Substitutions in a minibinder against a CBS domain-containing protein

The target is a CBS domain-containing protein from Hyphomicrobiales.

Target sequence: MRIEKLYPMTSARLMMIDVAATLQVAALTLSNPGIGLAVVRGQGGKAAGVLSKSDLIRHMTDGEQEASVESLMSRNIVSCSPADELQTAWQVMVDNRVQNMPVLDADARPLGVLDIRDALKVLFEQEQLQEHMLANYIAGIGY

Starting minibinder sequence: SVTVEQAEALLAEAKRLARELPDEELVEGLKVLPGRLKQMVDNDGDDFEVSVIFKEALDFRFRERKGAMIRRHRARRRRQ

In silico complex, binder last:
Amino acid sequence: MRIEKLYPMTSARLMMIDVAATLQVAALTLSNPGIGLAVVRGQGGKAAGVLSKSDLIRHMTDGEQEASVESLMSRNIVSCSPADELQTAWQVMVDNRVQNMPVLDADARPLGVLDIRDALKVLFEQEQLQEHMLANYIAGIGY
Amino acid sequence: SVTVEQAEALLAEAKRLARELPDEELVEGLKVLPGRLKQMVDNDGDDFEVSVIFKEALDFRFRERKGAMIRRHRARRRRQ
């Protein structure tokens, strides 16, 4: 199954922060339930980085109030595309130990976020369907 | 919420059934595990490690049951 088939599940997980935004805006964005990662947009609406809830919390408890979204974000974006296979994206998440992975278009614009729980649910549903189809095939061929 | 220990216990149960049951019984013995996995995945929690272990259990359970279904079918056809 291609990642694009998970729409709107992936778009529902998308939270975006402009690179010029304040840390207060970032904190509000990351306070939403079920959101552990925000995609930081730069020039042309392209993904410039990612910012985790834990990164922001650590910084705010450090007391350096003059930091910016740009200075705190990770520029190493572990991402997938709509054309990627879900099983391959799963392995990328496991190999990089990420719970959330941005879905980017060919121009690096954010389309959504793949959450590992949502990926697992869809992979499980695929396996159930394949097993059901196998059971029906066997029953239709034999007695 | 689901713990790592609960997820590991489900994987261990699937492996035990695959080791202990012949194919004719294994098809039915593994039937209930997907419902238990689904209920556990639907719960809220800190999910990376739990999700990885559940994926392993899911892969093992579906591979084993599909294999057993095919082997049982072939055995039944040979007896006909």

All structures and effects described here come from comparing computed predictions, and none is measured.

(1) The first mutant, F54S with K55I, is expected to be a much weaker binder than the starting design, which remains the incumbent, or best design so far. In the binder's third helix, Phe54 originally rests against target Leu120, and Lys55 lies along target Trp90, Leu120 and Leu123. The mutant cannot be placed reliably on the target. Removing an aromatic ring and the long hydrocarbon stem of lysine may leave this nonpolar patch poorly covered.

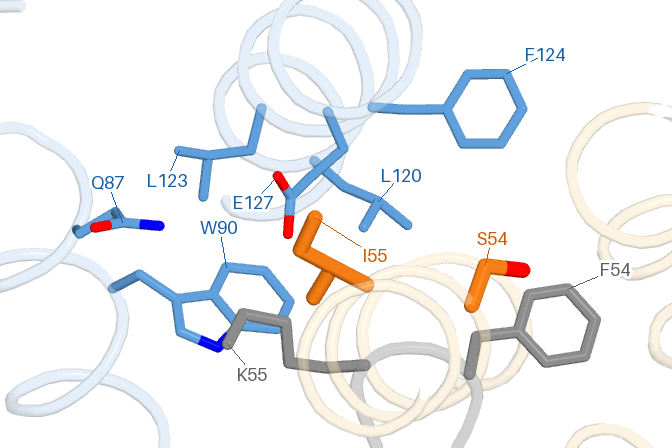
F54S and K55I, with old side chains in gray, new ones in orange, and target residues including Trp90, Leu120 and Leu123 in blue. Throughout, dashed lines are the polar contacts of just the one model drawn; some don't hold up in repeat predictions, and the text doesn't count them.

(2) Together, F48D and S51D are predicted to destabilize the complex severely. In the incumbent, Phe48 sits among target Val94, Arg97, Val98 and Ile116, and binder Ser51 also touches Ile116. No dependable arrangement emerges for the mutant. A likely difficulty is that two carboxylates would have to shed water to occupy a largely hydrophobic site.

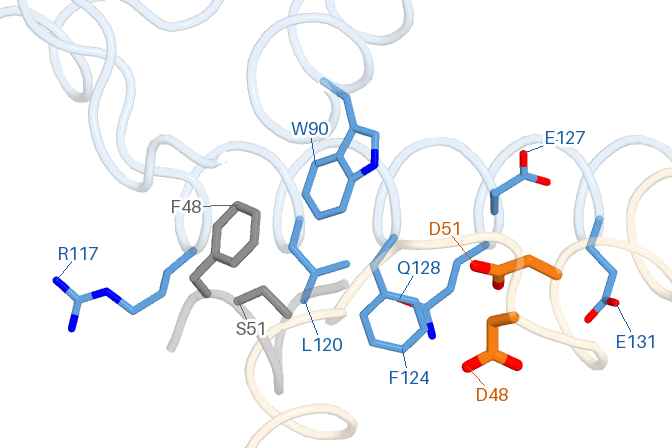
F48D and S51D, with the mutant overlaid on the incumbent's pose and target residues including Trp90, Arg117 and Leu120.

(3) With D46N and I70R, computed binding goes down. Binder loop position 46 has no persistent partner in either form. Arg70 still meets target Leu134, as Ile70 does, and binder Leu26 gains a contact with target Phe124. A charged side chain may suit the leucine less well than isoleucine does, but the contacts offer no clear explanation.

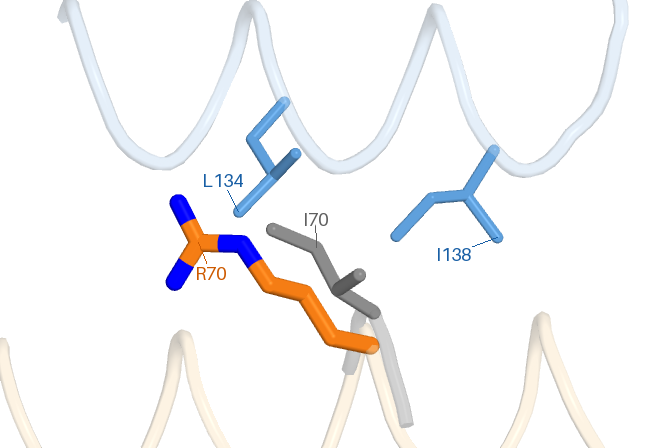
I70R beside target Leu134 and Ile138.

(4) The predicted effect of V41E with S51Q is negative. Val41, in the binder's second helix, touches target Leu120, whereas Glu41 lies against target Arg117 without forming a salt bridge. Gln51 keeps the serine's contact with target Ile116 and extends to Arg117 and Leu120. Wider contact is apparently not enough, perhaps because a polar amide now covers the leucine in place of valine.

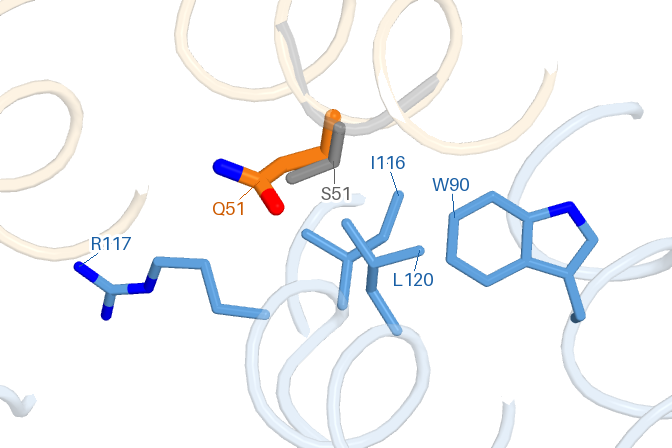
S51Q among target Trp90, Ile116, Arg117 and Leu120.

(5) The mutant carrying E49D and M69L is expected to be a weaker binder. Asp49 preserves the salt bridge to target Arg97. Leu69 retains target Leu134 and Ala135 but no longer reaches Ile138, which the longer methionine touches. That lost reach may contribute, and new contacts from binder Asp23 and Leu26 to target Gln128 and Phe124, respectively, do not compensate.

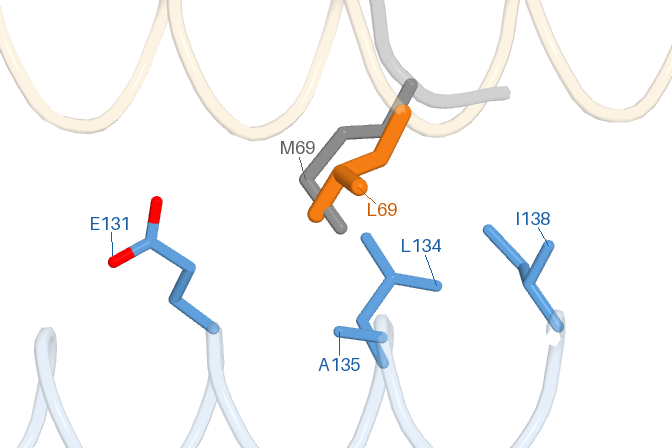
M69L with target Glu131, Leu134, Ala135 and Ile138.

(6) Combining S51I with L58M is predicted to stabilize the complex greatly, and this mutant becomes the incumbent. Where Ser51 meets only target Ile116, Ile51 also engages Trp90 and Arg117. Binder position 58 keeps target Phe124 and exchanges Glu127 for Leu123. Both substitutions plausibly improve the match between nonpolar surfaces, so neither can take sole credit. The gain comes despite binder Asp47 losing its salt bridge to target Arg117, and binder Phe48 its contact with target Val94.

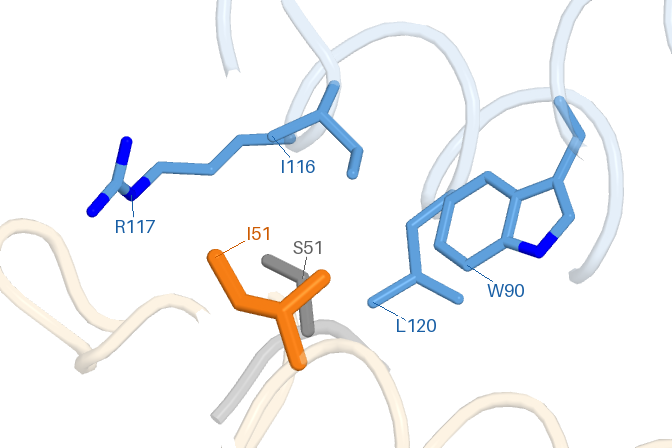
S51I among target Trp90, Ile116, Arg117 and Leu120.

(7) When I51K and R65N are introduced, computed binding goes down sharply. The substitutions remove the isoleucine lodged against target Trp90, Ile116 and Arg117, and the arginine that pairs with target Glu131. The mutant's placement is too uncertain to assign contacts. Burying a lysine beside the positive Arg117 could be costly, as could giving up the salt bridge.

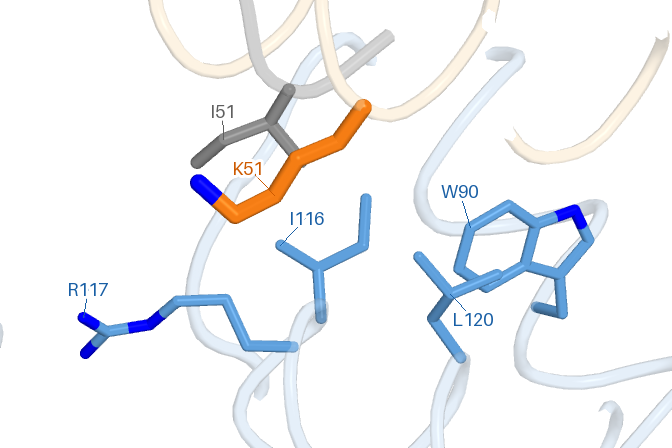
I51K with target Trp90, Ile116, Arg117 and Leu120.

(8) I51D with K55N has a strongly negative predicted effect, again without a reliable model of the complex. In the incumbent, Ile51 and Lys55 both touch target Trp90, and the lysine also lies along target Leu120 and Leu123 and hydrogen bonds to Gln87. Short, polar replacements probably offer neither the hydrophobic cover nor the reach.

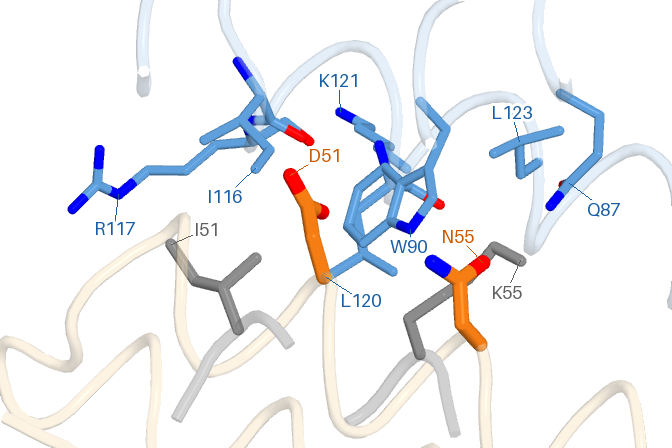
I51D and K55N, with the mutant overlaid on the incumbent's pose and target residues including Gln87, Trp90 and Ile116.

(9) V41I with D44M is expected to give a stronger binder, and both substitutions are carried forward in the new incumbent. Ile41 keeps the valine's contacts with target Leu120 and Lys121 and adds Phe124. In the adjoining binder loop, Asp44 has no lasting partner, whereas Met44 settles against target Arg117 and Leu120. Binder Asp46 also gains a backbone hydrogen bond to target Gln99. The pair appears to enlarge the hydrophobic interface around Leu120.

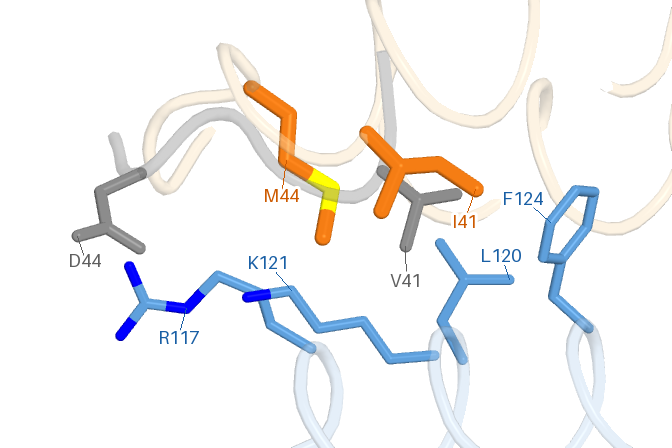
V41I and D44M beside target Arg117, Leu120, Lys121 and Phe124.

(10) K38Y and R61Q are together predicted to destabilize the complex. Tyr38 retains the lysine's contact with target Phe124, adds Lys121 and hydrogen bonds to Glu125, while binder Asp42 forms a salt bridge to Lys121. However, Gln61 loses the arginine's bridge to target Glu131, and binder Met44 and Ile51 part from target Arg117 and Trp90, respectively. The ring's local gains may come at the expense of fit elsewhere.

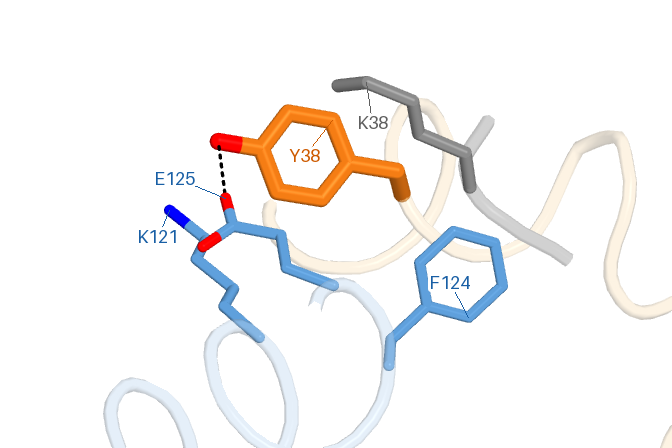
K38Y with target Lys121, Phe124 and Glu125.

(11) P34I with M58I leaves computed binding essentially unchanged, so the incumbent stands. Ile34 makes fuller contact with target Phe124 and Gln128, which the proline only grazes. Ile58 keeps Phe124 but trades target Leu123 for Leu120, from which binder Ile41 withdraws, and binder Glu49 pairs with target Arg97. Contact seems to be redistributed without net benefit.

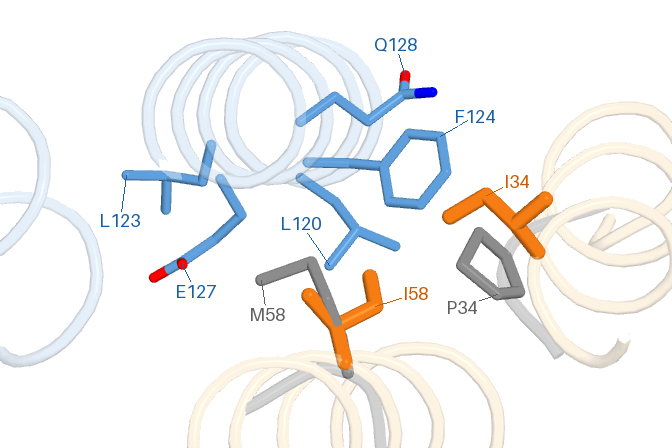
P34I and M58I with target Leu120, Leu123, Phe124, Glu127 and Gln128.

(12) The predicted effect of Q6D with R61L is about neutral, and neither is retained. Position 6, in the binder's first helix, makes no sustained contact before or after. Leu61 gives up the salt bridge to target Glu131, while binder Lys66 gains a hydrogen bond to target Gln130. The Arg61 bridge thus looks dispensable, which suggests that its loss alone does not explain mutant 10.

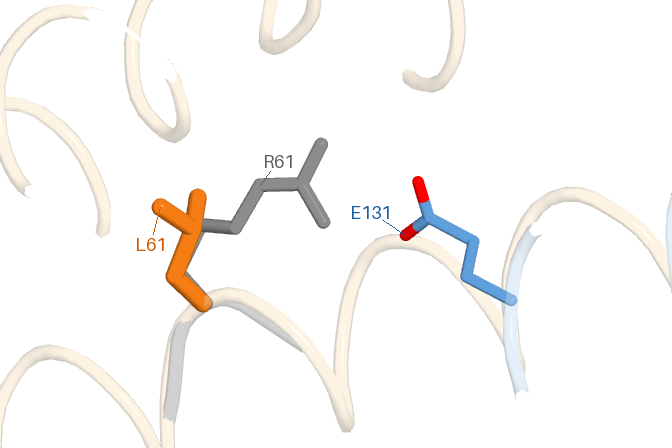
R61L and target Glu131.

(13) The F62Y and I70L mutant is expected to bind about as well as the incumbent, which stays. Phe62 spans target Phe124, Glu127, Gln128 and Glu131. Tyr62 keeps the two glutamates and hydrogen bonds to target Gln130, but leaves Phe124 and Gln128, and binder Lys66 loses its bridge to Glu127. Leu70 covers target Leu134 as isoleucine does. The gains and losses may roughly cancel.

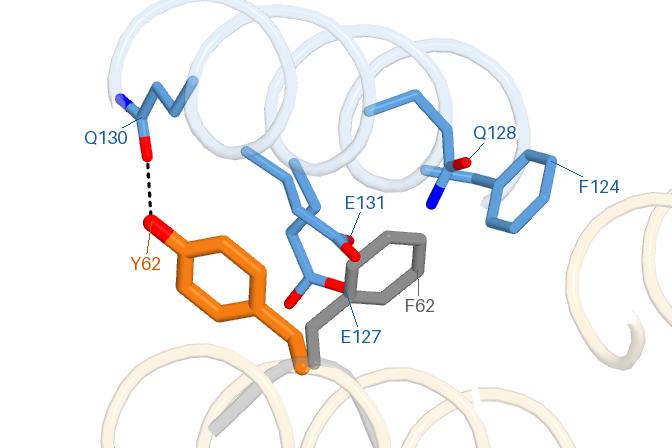
F62Y among target Phe124, Glu127, Gln128, Gln130 and Glu131.

(14) K55L with R77P is predicted to destabilize the complex greatly. Leu55 touches target Trp90, Ile116 and Leu120, but lacks the lysine's hydrogen bond to Gln87 and contact with Leu123. Binder Ile51 also loses Trp90, and binder Lys66 its bridge to target Glu127. Position 77 has no stable target contact in either form, yet proline could disturb the end of the binder's third helix, so either substitution may be responsible.

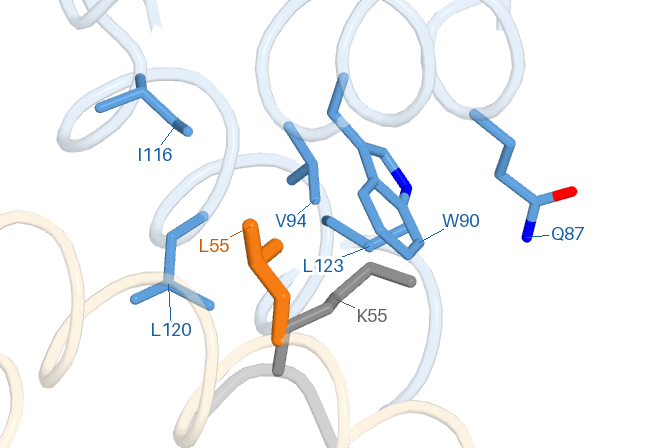
K55L with target residues including Gln87, Trp90, Leu120 and Leu123.

(15) Computed binding holds roughly steady with M44E and D46N, and the incumbent is kept. Glu44 abandons the methionine's contacts with target Arg117 and Leu120. Asn46 merely brushes Arg117, and the backbone hydrogen bond to target Gln99 disappears. This tolerance hints that V41I matters more than D44M in mutant 9, although no mutant tests it alone.

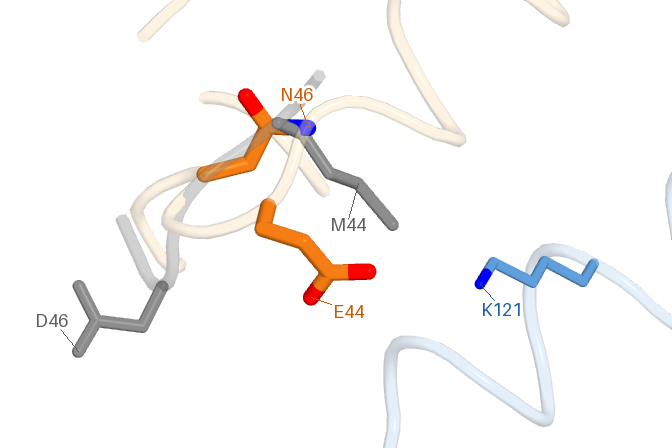
M44E and D46N, with the incumbent overlaid on the mutant's pose and target Lys121 drawn.

(16) Pairing K38Y with F62K is expected to yield a far weaker binder. Here Tyr38 touches only target Phe124, as the lysine does. Lys62 keeps target Glu127 but loses the phenylalanine's contacts with Phe124, Gln128 and Glu131. Further along the binder helix, Arg65 no longer rests against Glu131, Lys66 loses its bridge to Glu127, and Ile70 leaves target Leu134. Since tyrosine is tolerated at position 62, a ring there may help seat this whole stretch, though K38Y could share the cost.

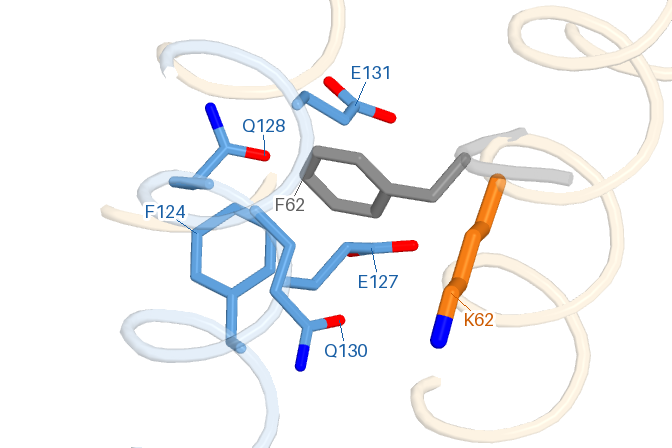
F62K among target Phe124, Glu127, Gln128, Gln130 and Glu131.

(17) I51Y with H73F is predicted to leave the stability of the complex about the same, and is not adopted. Tyr51 keeps target Ile116 and Arg117 and exchanges Trp90 for Gln99 and Leu120, while binder Ile41 loses Leu120. Phe73 extends the histidine's contact with target Ile138 to Ile141 and Gly142. Position 51 apparently accommodates a large uncharged ring, but the added contacts bring no clear advantage.

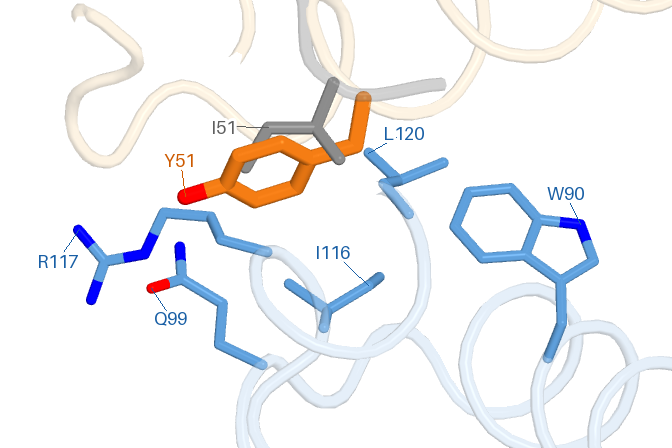
I51Y with target Trp90, Gln99, Ile116, Arg117 and Leu120.

The best design overall is mutant 9, which carries V41I, D44M, S51I and L58M and is expected to be a much stronger binder than the starting design.

Final sequence: SVTVEQAEALLAEAKRLARELPDEELVEGLKVLPGRLKQMIDNMGDDFEVIVIFKEAMDFRFRERKGAMIRRHRARRRRQ

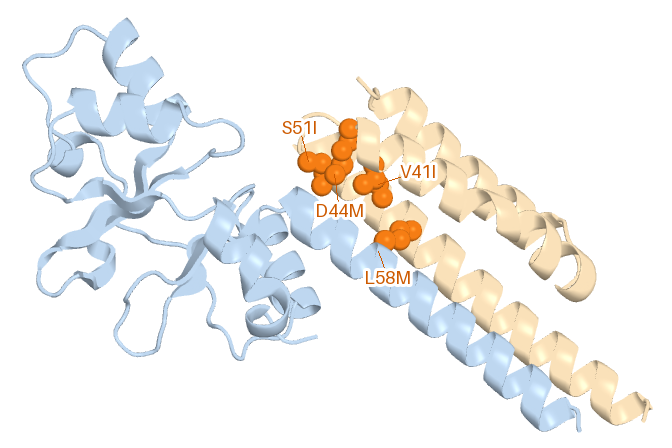
The final complex, with the target in pale blue, the binder in pale orange, and the side chains that differ from the start as orange spheres.

The predictions favor a binder that covers the nonpolar surface formed by target Trp90, Ile116, Leu120, Leu123 and Phe124. Binder Ile41, Ile51 and Met58 supply hydrophobic side chains here, alongside Phe48 and Phe54, and tyrosine at 51 or isoleucine at 58 appears acceptable. Binder Lys55 seems well suited to this patch, offering both a nonpolar stem and a tip that hydrogen bonds to target Gln87.

Further along the binder, the predictions favor an aromatic ring at 62, positive Arg65 and Lys66 facing target Glu131 and Glu127, and hydrophobic Met69 and Ile70 over the stretch from target Leu134 to Ile138. Binder positions 44, 46 and 61 look more permissive.

Because the substitutions come in pairs, these individual preferences remain inferences. On that basis, the predictions argue against placing a charge at binder positions 41, 48, 51, 62 or 70, shortening Phe54, Lys55 or Met69, putting tyrosine at 38, or introducing proline into the third helix.